Client: My target is 4a-hydroxytetrahydrobiopterin dehydratase from Gemmatimonadota.

Target sequence: MPTNEPLISGPGLDARLALLAGWASDGAWITREYGTDGWRTTMLVVGAIAFVAEAANHHPDLGVHWDRVTVRLQTHSAGGITEKDLQLAERLEQTITWKPTGGFPGLEGQAGDWLRT

Starting minibinder: MTKTEQLLAQLQEMDREAMEALEELAKENGVSIDDIDIDIDVNMRSEDDDIIVNYKIKVKLKN

The predicted pose of the binder on its target:
Amino acid sequence: MPTNEPLISGPGLDARLALLAGWASDGAWITREYGTDGWRTTMLVVGAIAFVAEAANHHPDLGVHWDRVTVRLQTHSAGGITEKDLQLAERLEQTITWKPTGGFPGLEGQAGDWLRT
Amino acid sequence: MTKTEQLLAQLQEMDREAMEALEELAKENGVSIDDIDIDIDVNMRSEDDDIIVNYKIKVKLKN
Repeated sequence: MPTNEPLISGPGLDARLALLAGWASDGAWITREYGTDGWRTTMLVVGAIAFVAEAANHHPDLGVHWDRVTVRLQTHSAGGITEKDLQLAERLEQTITWKPTGGFPGLEGQAGDWLRT
Repeated sequence: MTKTEQLLAQLQEMDREAMEALEELAKENGVSIDDIDIDIDVNMRSEDDDIIVNYKIKVKLKN
């Protein structure tokens, strides 16, 4: 049975995506690609996606390559993009691309570029 | 197994299978894994207490 969750499309979707750097849409899916410095970081990103998805009980499809992960989200039961997809995308972005912000001793972040956002 | 344990185990198996596929193709062709493309299409489906990670691994020599 189709769900009654509202679909988000057109200018409404465009407005939401403008706030999510790196996310795009073909109208049916929202997508993001995370580049990495190699397989181990790629699998860490997959693990982070899986963690957030499991915590949310909403799981994306992935394209996994040596040094990049493509995330594809929609709500299958609704047949398109819903608020659940956009909220999960926001959380993924906050989690995966997070970096320490304030010169706190001992929490300075990675020295090199392990992600290509 | 819990749903979380199922998810972790399936992702670990995917990782292992991917590395085996890369290493096998590299060995068979006398090339480095740097010369091989890998593409895994993954979908995750959750129902109640279960999760299934469906994946298809493709490896091929770079052009």

Consultant: All structures and binding outcomes here are computed predictions, not measurements.

Client: For the first trial, true or false: L22→W + I38→E weakens the binder.

Consultant: True, predicted binding is far weaker. Binder L22 rests on target W66, and binder I38 on target H65 and W66. The variant has no reliable pose. Added bulk or a charge against these rings could be responsible, but the swaps aren't separated.

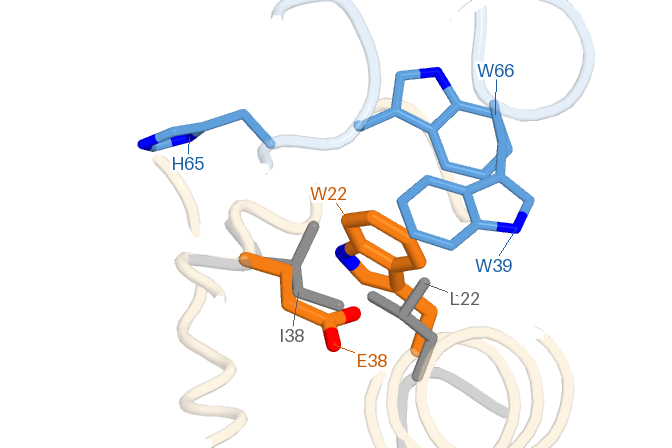
L22→W + I38→E near target W39, H65 and W66, with old side chains gray, new ones orange and target residues blue. In every panel, a dashed line is a polar contact in that particular model; the text counts only contacts that most of the models share.

Client: Should I prioritize M19→A + D41→Y?

Consultant: No, predicted binding falls sharply. Alanine gives up binder M19's contact with target W39. Tyrosine loses binder D41's salt bridge to target R72 and only grazes target L62. The binder's helix also loses contact with target M43, V46 and A50. Either swap could be the cause.

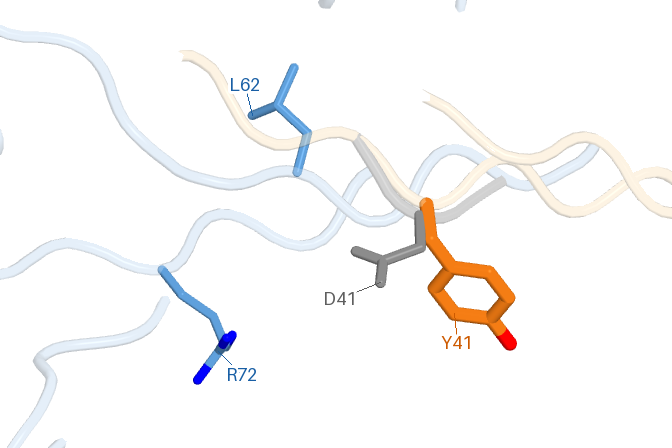
D41→Y with target L62 and R72.

Client: Can V42→N out-bind the incumbent, the best design so far?

Consultant: No, it is predicted to fall far short. Binder V42 pairs its backbone with target L62 and leans against that residue. With asparagine, no dependable pose emerges, suggesting that this strand pairing needs nonpolar support from the side chain.

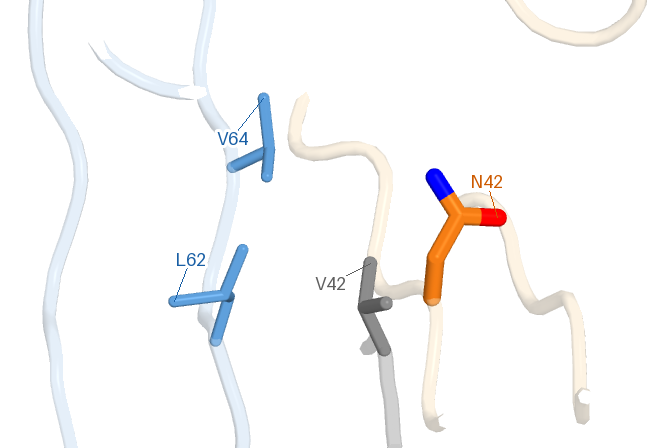
V42→N laid onto the earlier pose, with target L62 and V64.

Client: Does the binder bind better with I38→V?

Consultant: No, it is predicted to bind worse. Valine keeps the backbone hydrogen bond to target H65, still touches H65 and W66, and adds target W39. The contacts don't explain the decline, though the smaller side chain may fill the space less well.

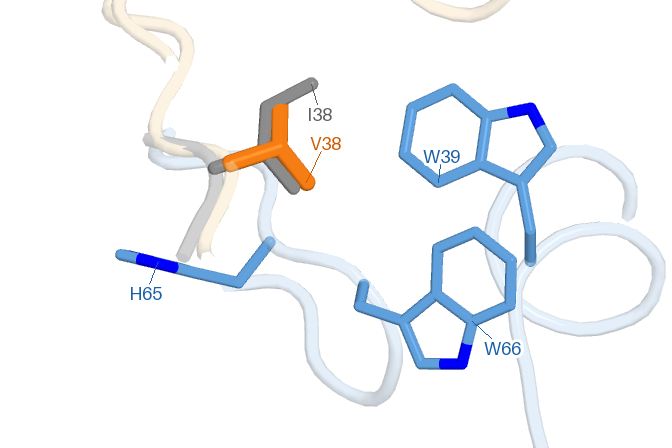
I38→V with target W39, H65 and W66.

Client: Pick the word for binding with T4→F + I38→L: stronger or weaker?

Consultant: Stronger in the prediction, so both swaps enter the incumbent. On the binder's helix, T4 only brushes target E54, whereas F4 lies against target F51, plausibly a favorable aromatic pairing. On its strand, L38 keeps the backbone bond to target H65 but shifts its packing from H65 and W66 to W39. Neither swap can take sole credit.

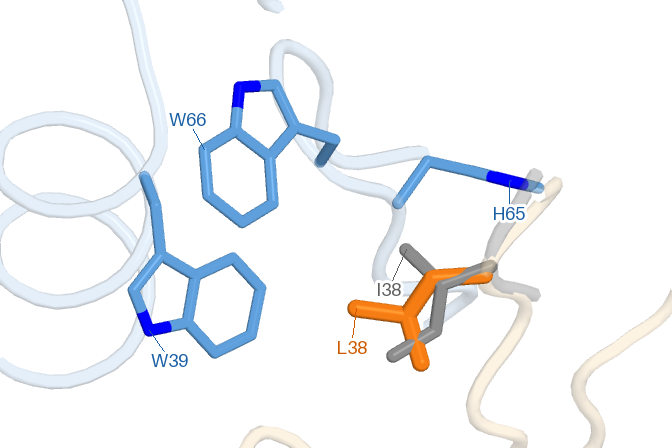
I38→L with target W39, H65 and W66.

Client: True or false: M19→F + M44→G weakens binding.

Consultant: True, the predicted loss is large. Binder M19 touches target W39 and W66, while binder M44 nestles among target A50, H59, P60 and L62. The variant cannot be placed with confidence. Glycine probably empties that niche and loosens the strand, though phenylalanine may also crowd the tryptophans.

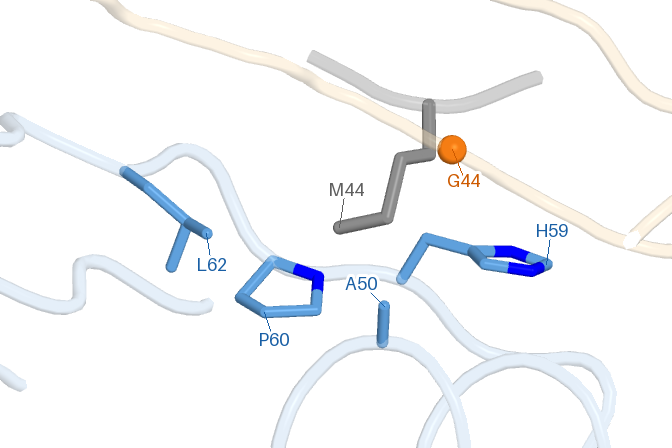
M44→G laid onto the earlier pose, with target A50, H59, P60 and L62.

Client: Does L7→Q + D39→E deserve priority?

Consultant: Not particularly; expected binding is about unchanged, and the incumbent stays. Binder Q7 retains leucine's contact with target A50 and adds a hydrogen bond to its backbone. Binder E39 touches target H65 as aspartate does. Binder M44 loses target P60 and L62, perhaps offsetting the new bond.

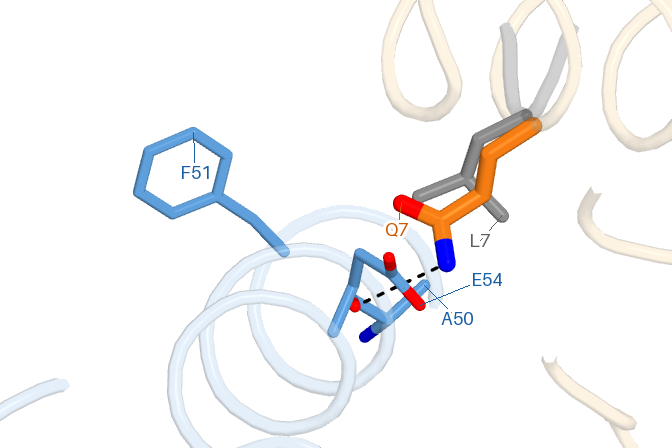
L7→Q with target A50, F51 and E54.

Client: Can L22→V + M44→N out-bind the incumbent?

Consultant: No, its modelled binding falls far short. Binder V22 still reaches target W66, but binder N44 keeps only target H59, losing A50, P60 and L62. A short polar side chain seems a poor substitute for methionine in this largely nonpolar niche, although valine may contribute to the loss.

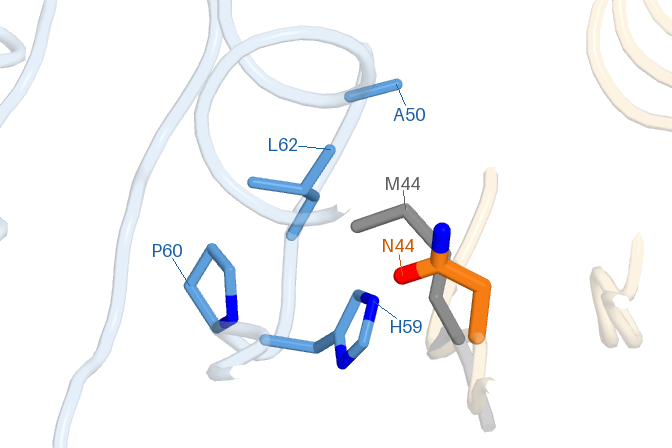
M44→N with target A50, H59, P60 and L62.

Client: Is binding better with L11→F?

Consultant: No, it is predicted to be about the same, so leucine stays. Binder L11 meets target V46 from the helix, and phenylalanine reaches both V46 and A50. There appears to be room for a ring, but little reward.

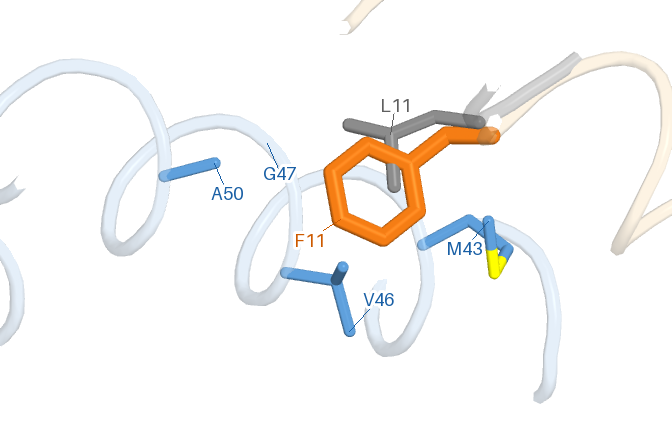
L11→F with target M43, V46, G47 and A50.

Client: Stronger or weaker with D41→E + D49→E?

Consultant: Neither; computed binding is about equal, and neither swap is kept. In the incumbent, binder D41 only skims target L62, as does glutamate. Binder loop position 49 makes no lasting target contact either way. Both swaps preserve charge at positions that appear to contribute little.

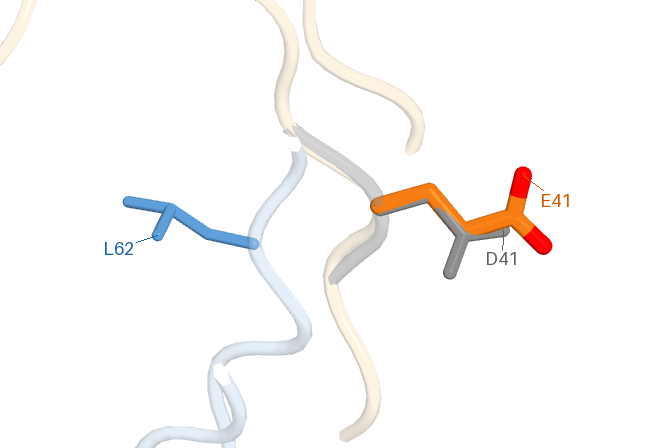
D41→E with target L62.

Client: True or false: L7→F + L38→A makes a weaker binder.

Consultant: True, far weaker by prediction. Binder L7 sits against target A50 and binder L38 against target W39, but the variant finds no convincing pose. Alanine likely leaves the tryptophan poorly covered, and phenylalanine may be too bulky; this trial cannot distinguish the two.

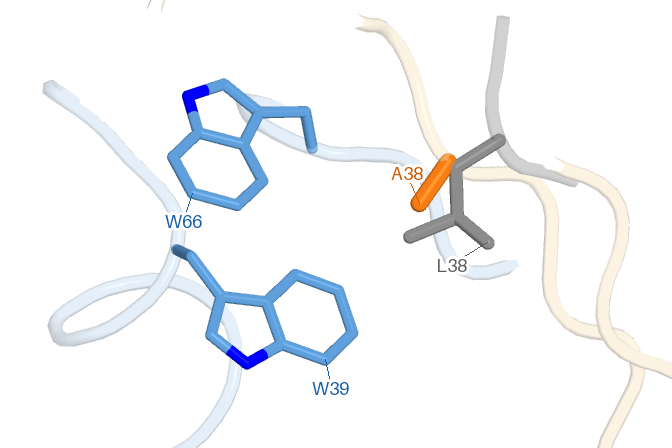
L38→A with target W39 and W66.

Client: Should I put I40→Q high on my list?

Consultant: No, expected binding drops steeply. Binder I40 pairs backbone to backbone with target V64, and glutamine leaves the pose uncertain. It could form the same backbone bond, so the likely loss is isoleucine's nonpolar surface or its preference for strands.

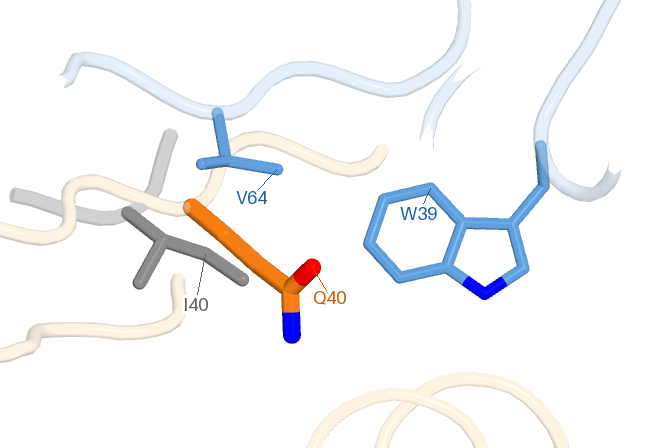
I40→Q with target W39 and V64.

Client: Can D15→Y + V42→F beat the incumbent?

Consultant: No, it trails far behind in predicted binding. Binder D15 hydrogen-bonds to target W39 and touches W39 and M43; tyrosine loses that bond and lies against W39 and W66. Binder position 42 changes backbone partner from target L62 to V64, and binder F4 leaves target F51. This suggests that the added bulk, from either swap, pushes the binder out of register.

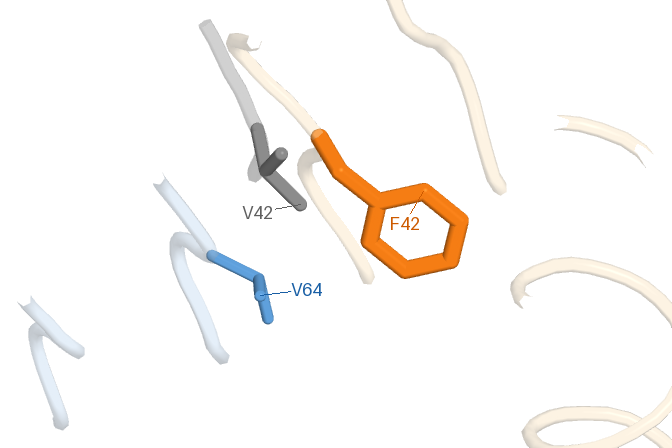
V42→F with target V64, the old binder laid onto the new pose.

Client: Does the binder do better with L7→T?

Consultant: No, modelled binding is worse. Binder L7 rests on target A50, which threonine hardly reaches. Since the longer glutamine is tolerated here alongside another swap, reach may matter more than polarity.

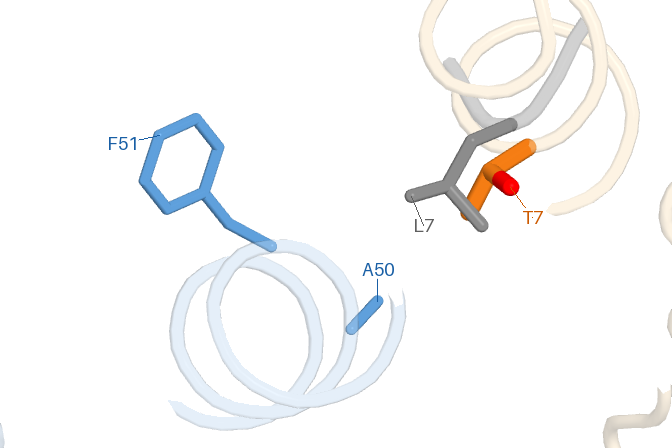
L7→T with target A50 and F51.

Client: Which word fits L8→A: stronger or weaker?

Consultant: Stronger, by prediction, and it joins the incumbent. Neither residue at this binder helix position keeps steady contact with the target. Nearby, binder L7 gains contact with target E54, while binder I51 loses it. The helix may settle differently, but the contacts don't establish why that helps.

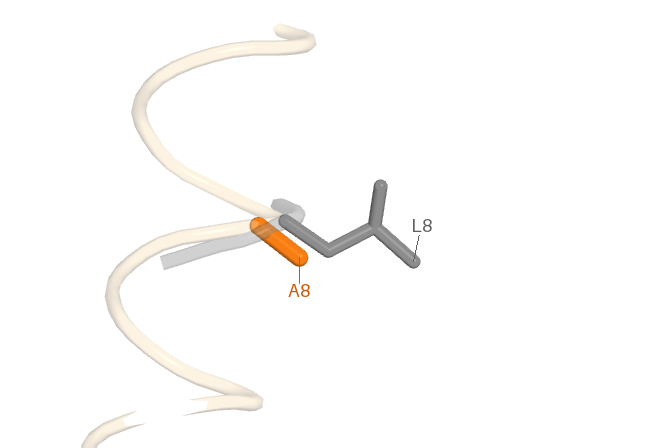
L8→A, with no target residue close enough to draw.

Client: True or false: D15→I + V42→N weakens binding.

Consultant: True, computed binding is much weaker, with no trustworthy pose. Isoleucine's side chain cannot reproduce binder D15's hydrogen bond to target W39, and asparagine puts a polar group beside target L62. V42→N alone is already damaging in the starting design, so the share due to D15→I is unknown.

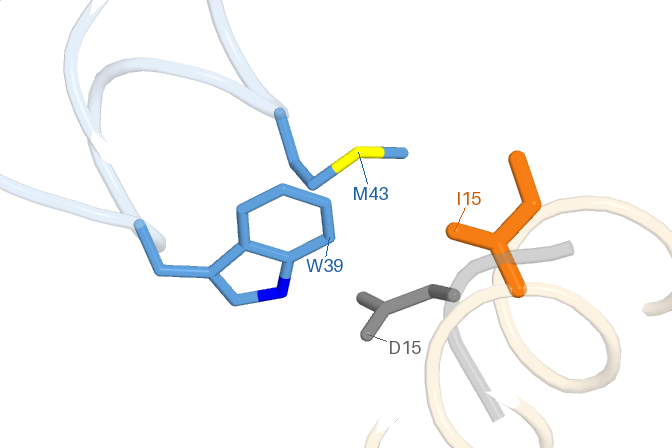
D15→I laid onto the earlier pose, with target W39 and M43.

Client: Should I prioritize L11→I?

Consultant: There's no particular reason; predicted binding hardly moves, so the incumbent stays. Binder I11 touches target V46 just as leucine does. Together with the phenylalanine result, this suggests that several nonpolar shapes serve here.

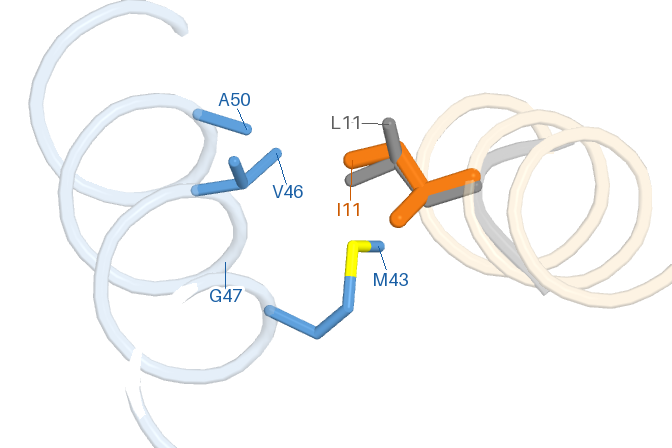
L11→I with target M43, V46, G47 and A50.

Client: Which design is best overall?

Consultant: The one carrying T4→F + L8→A + I38→L. It is predicted to bind far better than the start, with a confidently modelled interface.

Its sequence: MTKFEQLAAQLQEMDREAMEALEELAKENGVSIDDIDLDIDVNMRSEDDDIIVNYKIKVKLKN

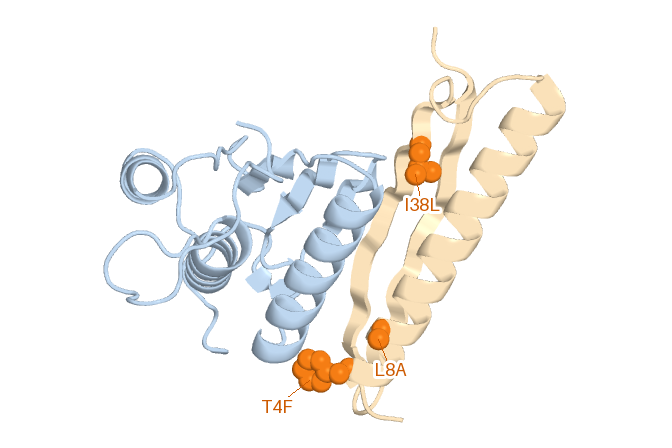
The final complex, with the target pale blue, the binder pale orange and side chains that differ from the start as orange spheres.

Client: What does this target want from a binder?

Consultant: The predictions favor a strand whose positions 38, 40 and 42 make backbone hydrogen bonds to target H65, V64 and L62. They favor nonpolar side chains along it: leucine at 38, isoleucine at 40, valine at 42, and methionine at 44 to reach target A50, H59, P60 and L62.

On the binder's helix, the favored design sets aromatic F4 against target F51, a side chain of leucine's reach at 7 against target A50, a small alanine at 8, and a nonpolar residue at 11 against target V46. Binder D15 hydrogen-bonds to target W39, while binder M14, A18, M19 and L22 cover target M43, W39 and W66.

The predictions argue against polar amides at binder positions 40 and 42 and shorter side chains at 7 and 38. Shrinking 19 or 44, charging 38, or enlarging 15 or 42 also looks risky, though that evidence comes only from paired swaps.